A threonine sat in the middle of the site, a small side chain on the exposed face of a helix, with glutamates and an arginine close by and a patch of alanines and leucine one turn along. That helix belongs to our target, a DUF3168 domain-containing protein from Alphaproteobacteria, and the design facing it was a minibinder of 81 residues. Every structure and every binding outcome I will describe was computed, and none was measured.

Here is the target: MRHAEARAEIETRFAALWVATPVAFENVAFEPPADDSPWVRLAVVSDGAELASIGGPPRRHRCHGHVSLEISVPAGSGSRAAHDLADQALDLFAGWPVSELIFLAGAPEPARQSGQAYRVAVTVPFRHDDLR

And here is the starting binder: SLRFLMIIVYPDGSIELKPENVSEKEAKKVLKRVRKLLEKFMKLKPGKRRIEKIKDNGKERLKVVLMNYEDGTVYAAVIVN

Modelled complex:
């Protein structure tokens, strides 16, 4: 599984299964909801690779990455909404089937306030092997 | 258990099916059912994202999320109800 394939499968499956809010995808035009309702930004980040085989070709390139889901809710609206959405995101990735794409345990990061938004990022590590 | 099918249509017209809790026979039936939608979507400008719902007797049977990539590859995520 190549990096571009892993990214596309993550983006497309997430787009199909995530119904709780609008989604901002990487390098795609997006306007936050005008009514300040919650929304999320999905990013797929490559974290490097190592050789995981002896000999070859083909060689096993073990690629690491993480999903970053940044959840935005209105500032001053409390913490529950963002963390309920974080739990839904964790459930989505924990339910990912055994495949070429392997997700590891994810967690929310400490919340941050940015202007009129309260933001919680969920990070879910993954790996996939590229045989080339 | 989620019943799900990823359909990948490559620029050369070849197709890959990745089922989850969906038999190979059912995956082929789903592909036949969404084929015209895939052919229509492949002709659209890259970077487009589309959601389509297919119903039988008012019941949603398929939810199809289509993502068109700049190299001409189409990813279709299908939730099978």
């Amino acid at each position: 599984m190549r990096h571009a394939e892993a990214r596309a499968e993550i983006e497309t499956r997430f787009a199909a299964l995530w119904v709780a809010t609008p989604v901002a995808f990487e390098n795609v035009a997006f306007e936050p909801p005008a009514d300040d309702s919650p929304w999320v930004r999905l990013a797929v980040v490559s974290d490097g690779a190592e050789l995981a085989s002896i000999g070859g070709p083909p060689r096993r390139h073990r690629c690491h990455g993480h999903v970053s889901l940044e959840i935005s809710v209105p500032a001053g609206s409390g913490s529950r909404a963002a963390h309920d959405l974080a739990d839904q995101a964790l459930d989505l990735f924990a339910g990912w089937p055994v495949s070429e794409l392997i997700f590891l345990a994810g967690a929310p990061e400490p919340a941050r306030q940015s202007g009129q938004a309260y933001r919680v990022a969920v990070t879910v590590p993954f790996r996939h092997d590229d045989l080339r | 258990s989620l019943r799900f099918l990823m359909i990948i249509v490559y620029p050369d017209g070849s197709i890959e099916l990745k089922p989850e809790n969906v038999s190979e026979k059912e995956a082929k039936k789903v592909l036949k059912r969404v084929r015209k939608l895939l052919e229509k979507f492949m002709k659209l400008k890259p970077g487009k994202r589309r959601i389509e719902k297919i119903k039988d007797n008012g019941k949603e049977r398929l939810k199809v999320v289509l993502m068109n990539y700049e190299d001409g590859t189409v990813y279709a995520a299908v939730i099978v109800n």

In the starting model, the binder laid its strands across the helix. Its Met6, Met67, Tyr75 and Ala77 gathered around that threonine, the target's Thr12. Toward one end, the binder's Tyr69 reached the target's Ala8 and Glu11, and toward the other, its Leu2, Val65 and Ile79 covered the patch formed by Ala15, Ala16 and Leu17. There were salt bridges too, from the binder's Lys18 to the target's Glu9 and Glu100, and from the binder's Glu20 to the target's Arg13.

A script chose the replacements, and I will always write them in the binder's numbering. Each trial was built on, and compared with, the best design up to that point, which I will call the parent.

We began with K45P, and predicted affinity was essentially unchanged. This position lay in a binder loop, where neither lysine nor proline kept any contact with the target. Elsewhere, the binder's Lys18 lost its salt bridge to the target's Glu100, which suggests that this particular pairing was not critical. The starting design remained the parent.

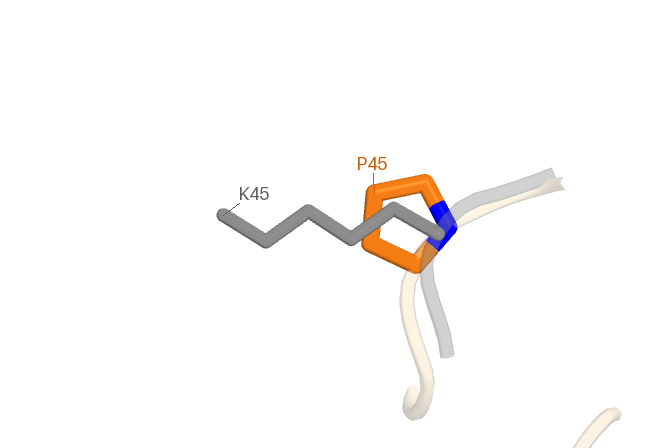
K45P, with no target residue near enough to draw; the close-ups show the old side chain in gray, the new one in orange and target residues in blue. Throughout, dashed lines are the polar contacts of just the one model drawn; only those that persist from model to model count as bonds in the text.

The second trial, M6F, was strongly disfavored by the calculation. On the binder's first strand, Met6 had rested against the target's Thr12 and Arg13. Phenylalanine kept both and also reached Glu9, but the binder's Lys18 and Tyr75 stopped packing against that same glutamate. My inference is that a rigid ring crowded a space into which flexible methionine could mold itself. The methionine stayed.

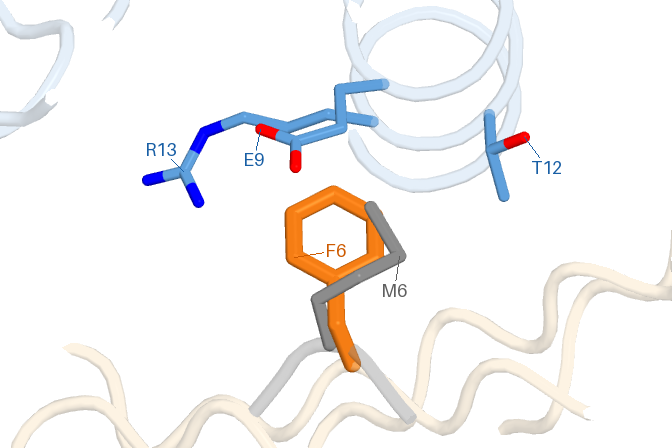
M6F beside the target's Glu9, Thr12 and Arg13.

M6A/V65L came out far behind in the prediction. The variant could not be placed reliably on the target, so we have no new contacts to read. Alanine would have removed most of the side chain lying over the target's Thr12 and Arg13, while leucine added bulk on the fourth strand, where valine had met the target's Ala15 and Ala16. A hollow, a bump or both could have been responsible, and neither replacement was kept.

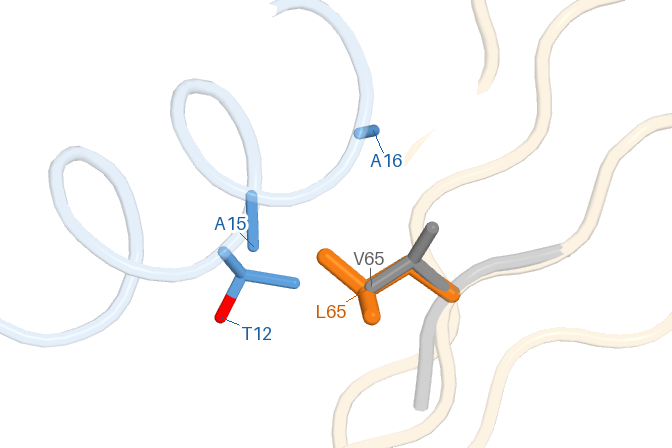
V65L, with the variant laid onto the earlier design's pose, near the target's Thr12, Ala15 and Ala16.

With Y10K, predicted affinity increased. The tyrosine, on the binder's first strand, had only grazed the target's Glu5, and the lysine made no lasting contact at all. A positive charge might suit the neighborhood of an acidic stretch of helix, but no salt bridge appeared, and the contacts do not explain the gain. This variant became the parent.

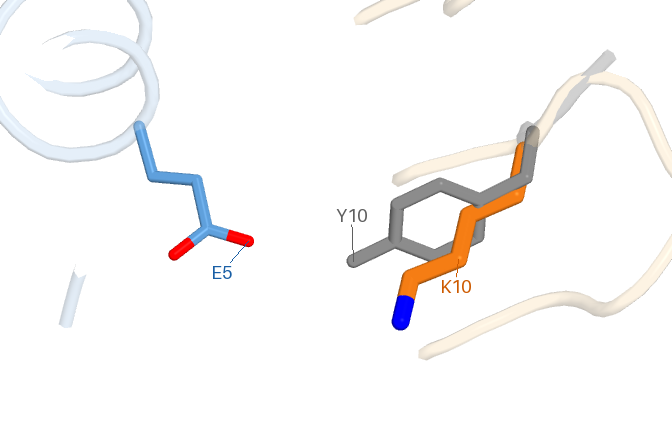
Y10K and the target's Glu5.

Next came V30I/N68K, which was predicted to bind better than that parent. Position 30 lay in the binder's helix and position 68 on its fourth strand, and neither engaged the target before or after. Isoleucine could have filled out the binder's own packing, and lysine added another positive charge, but these are guesses, and the pair was never separated. Both were carried forward.

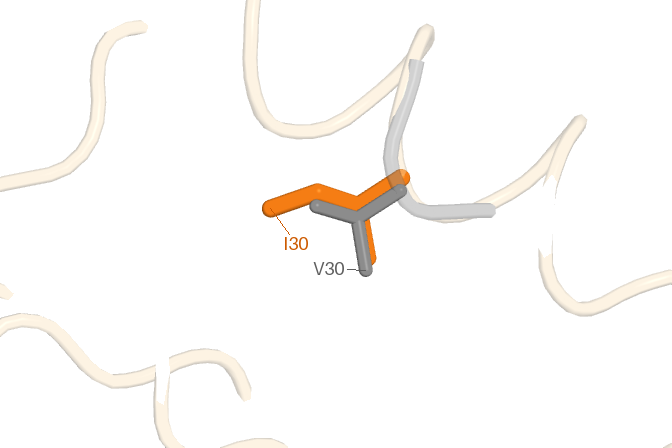
V30I, with no target residue close enough to be drawn.

F41M/I79V came out about level in the prediction. Position 41, in the binder's helix, stayed clear of the target with either side chain. On the fifth strand, Ile79 had packed against the target's Ala16 and Leu17, and valine, one carbon smaller, merely brushed them. This edge of the interface seemed to tolerate a looser fit, although the two replacements might have offset each other. The parent was retained.

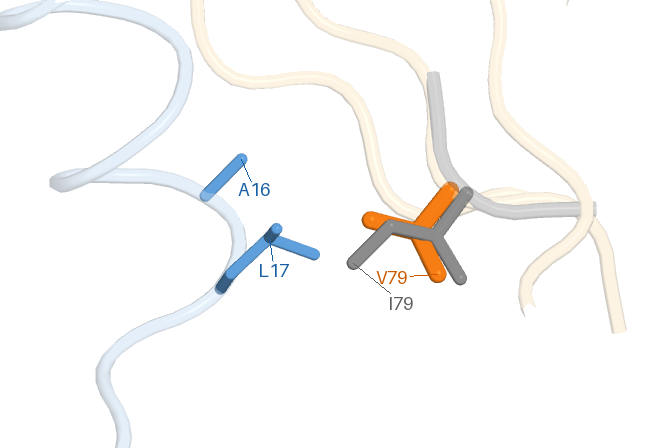
I79V next to the target's Ala16 and Leu17.

The seventh trial was L2H/K18Y/R49M/A77Y, and it was far inferior by the score. No trustworthy pose emerged, so consider what the old binder residues had been doing. Leu2 had touched the target's Leu17, Lys18 had paired with its glutamates, Arg49 had leaned on its Phe25, and Ala77 had sat against its Thr12. The variant removed two positive charges, made a hydrophobic contact more polar and put a large ring where a methyl group had been. Any of these could have hurt, and all were discarded.

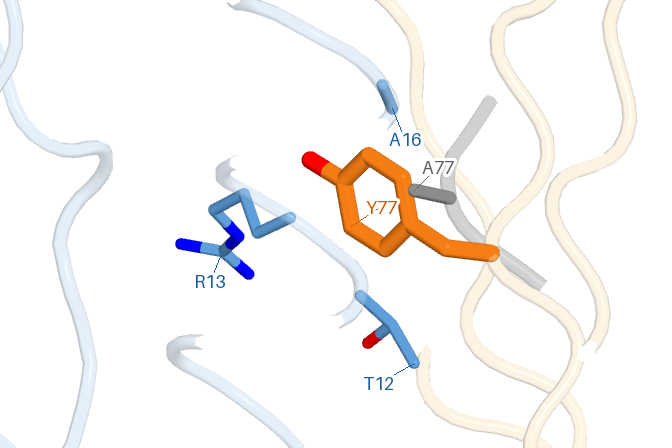
A77Y with the target's Thr12, Arg13 and Ala16.

For L2F/F4M/K18Y/E20P, predicted affinity decreased sharply. Phenylalanine at position 2 lost hold of the target's Leu17, while methionine at position 4 kept the contact with Arg13 and added Leu17 and Pro97. Tyrosine at position 18 packed against the target's Glu9 and Ser99, and formed hydrogen bonds to Ser99 and the backbone of Glu100. The binder's Met6 also picked up Glu9 as its Tyr75 let go.

So there were new contacts, but the salt bridges from positions 18 and 20 were gone, and proline, a poor fit for most strands, made no steady contact with the target. Losing those charge pairs is a plausible explanation, though this trial cannot single out a cause. We stayed with the parent.

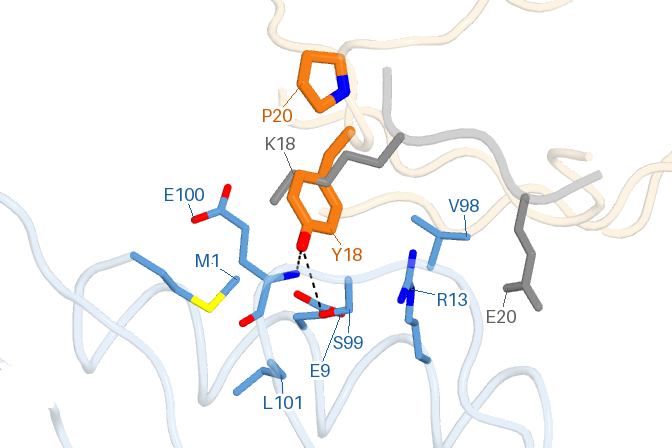
K18Y and E20P among target residues including Glu9, Arg13, Ser99 and Glu100.

R49V/Y75K was predicted to bind much worse, and its position on the target was too uncertain to interpret. In the parent, the long side chain of Arg49 had reached from the third strand to the target's Phe25, and Tyr75 had spread over Ala8, Glu9 and Thr12. Lysine might look attractive near a glutamate, but it lacks the broad face of a ring, and valine lacks the reach of arginine. Either loss may have mattered, and the pair was dropped.

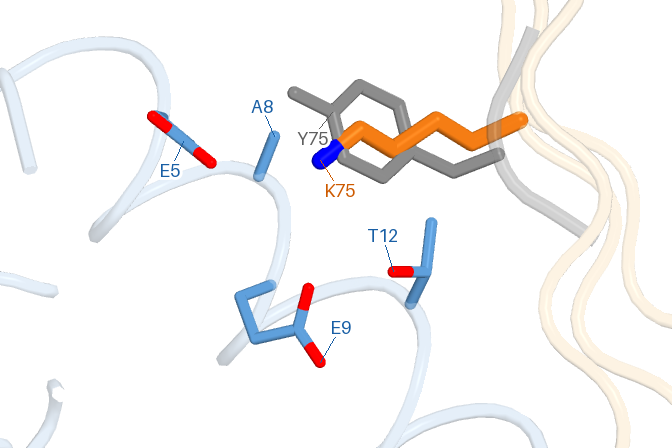
Y75K facing the target's Glu5, Ala8, Glu9 and Thr12.

The calculation heavily disfavored the tenth trial, F4V/M6F. The binder's Phe4 had lain against the target's Arg13, which valine could hardly reach. Phenylalanine at position 6 still touched Thr12 and Arg13, and once again the binder's Lys18 lost its packing on the target's Glu9. Since M6F alone had brought a large drop in an earlier parent, we cannot tell what the valine added to it. The parent stood.

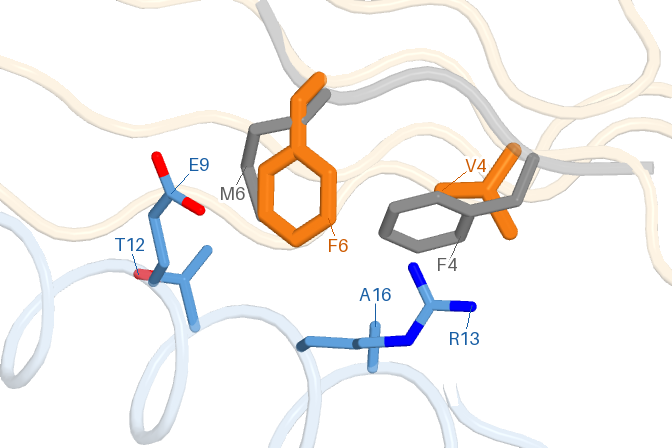
M6F and F4V with the target's Glu9, Thr12, Arg13 and Ala16.

E60I left predicted affinity about where it was. On the binder's fourth strand, neither glutamate nor isoleucine had a steady partner on the target. Removing a negative charge was evidently not enough to help at this position, and the replacement was not adopted.

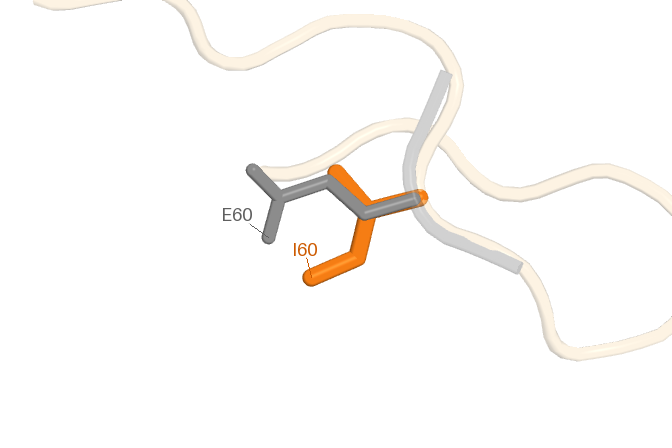
E60I, with no target residue within drawing range.

Then came E20R, which fell far behind the parent in the prediction. On the second strand, Glu20 had formed a salt bridge with the target's Arg13 and packed against Pro97. Arginine preserved the contact with the proline but brought its positive charge close to that of Arg13. With only one residue changed, the natural inference is that attraction had turned into repulsion. The glutamate was kept.

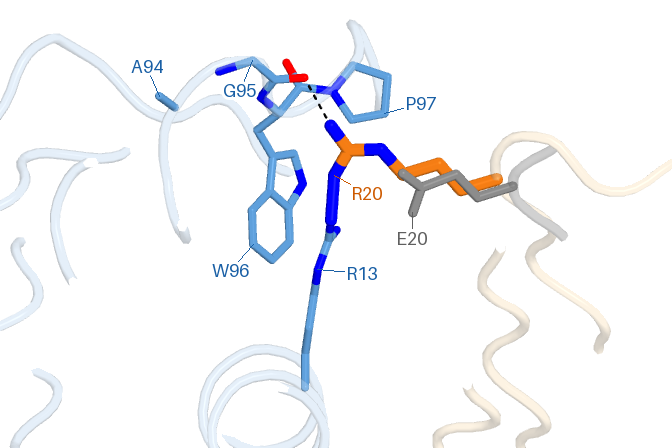
E20R near the target's Arg13, Ala94, Gly95, Trp96 and Pro97.

K48A/I51V/N57K/I79V was favored by the calculation. Positions 48 and 51 on the third strand, and position 57 in a loop, made no stable contact with the target in either form. Valine at position 79 packed on the target's Ala16 but gave up Leu17. The contacts offer no clear reason for the improvement, and since I79V had also appeared in a neutral pair, I would not hand it the credit. All four replacements went into the new parent.

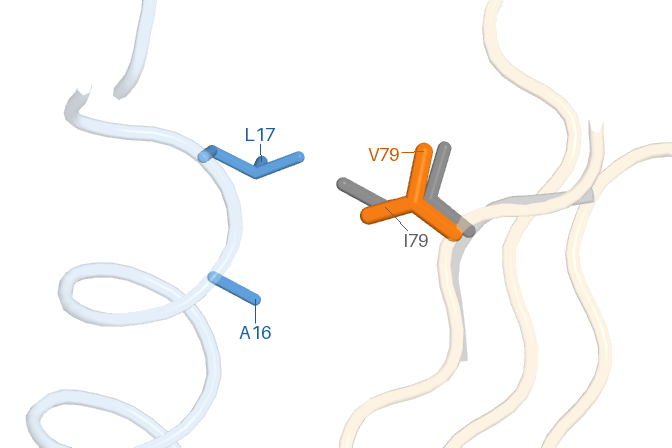
I79V alongside the target's Ala16 and Leu17.

Against that parent, Y75F was inferior by the score. Phenylalanine covered the target's Ala8, Glu9 and Thr12, just as tyrosine had. The binder's Tyr69 even gained a hydrogen bond to Thr12, and its Glu16 was no longer close to the like charge of the target's Glu100, so the contacts do not account for the decline. Perhaps the hydroxyl suited these polar surroundings, although no hydrogen bond from it to the target had been seen. Tyrosine stayed.

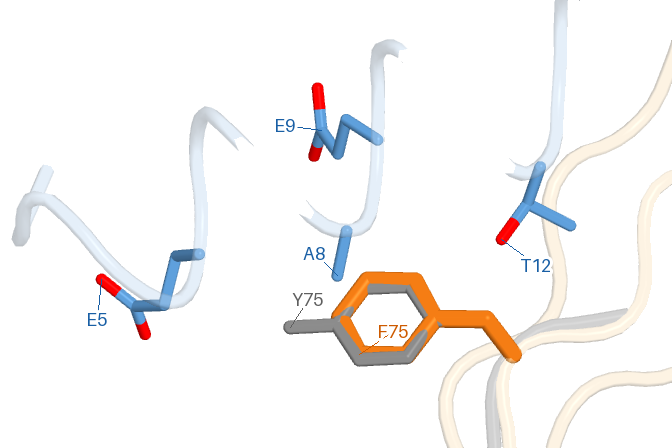
Y75F over the target's Glu5, Ala8, Glu9 and Thr12.

M67A/Y75E brought a large decrease in predicted affinity, and no dependable pose. In the parent, Met67 had stretched from the fourth strand across the target's Glu11, Thr12 and Phe25, a span that alanine could not cover. Glutamate at position 75 removed the ring and would have set a negative charge beside the target's Glu9. Both look costly, but their shares are unknown, and neither was carried forward.

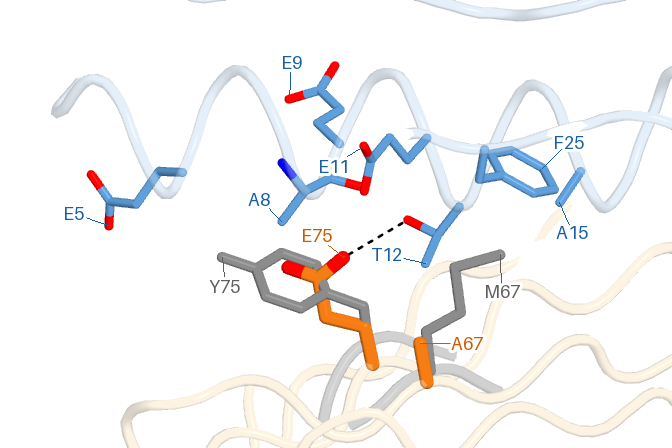
Y75E and M67A with target residues including Ala8, Glu9, Glu11, Thr12 and Phe25.

The sixteenth trial, A77H, was predicted to bind far worse. Alanine on the fifth strand had fitted against the target's Thr12, whereas histidine met Arg13 and Ala16 instead. Around it, the binder's Met6 lost the target's Arg13 and its Lys18 stopped packing on Glu9, although its Glu16 did move away from the target's Glu100. I take this to mean that there was too little room for a ring, which would also fit the earlier variant carrying tyrosine here. The replacement was rejected.

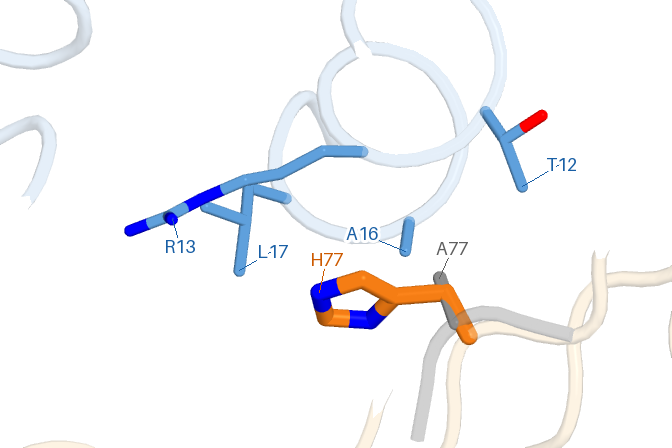
A77H amid the target's Thr12, Arg13, Ala16 and Leu17.

The best design overall was therefore the one from the thirteenth trial, carrying Y10K/V30I/K48A/I51V/N57K/N68K/I79V. It came out far ahead of the start in the prediction, and its interface was modelled with confidence.

Here is its sequence: SLRFLMIIVKPDGSIELKPENVSEKEAKKILKRVRKLLEKFMKLKPGARRVEKIKDKGKERLKVVLMKYEDGTVYAAVVVN

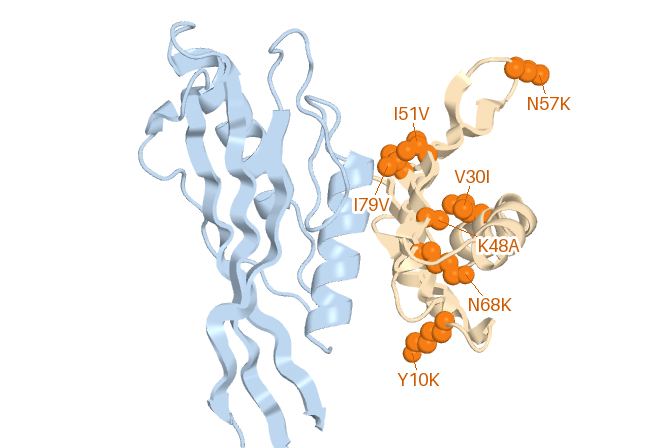
The whole final complex, with the target in pale blue, the binder in pale orange and the side chains that differ from the start as orange spheres.

So what did this target want from a binder? The gains came from variants that left the central contacts in place and mostly changed residues outside them. Each added a lysine, though a benefit from positive charge remains only a hypothesis. At the center, the predictions favored a close fit around the target's Thr12, with a flexible methionine at binder position 6, a small alanine at 77, and tyrosine over phenylalanine at 75. They also favored a negative charge at binder position 20, facing the target's Arg13.

The evidence was less direct for the binder's Met67, Lys18, Arg49, Phe4, Leu2 and Val65, which were only replaced in combination, and its Tyr69 and Lys63, both hydrogen bonded to the target, were never varied. The favored designs kept all of them, while position 79 accepted either isoleucine or valine. What the predictions argued against was a ring at position 6 or 77, a positive charge at 20, and giving up established packing and salt bridges together, even when new contacts appeared in their place.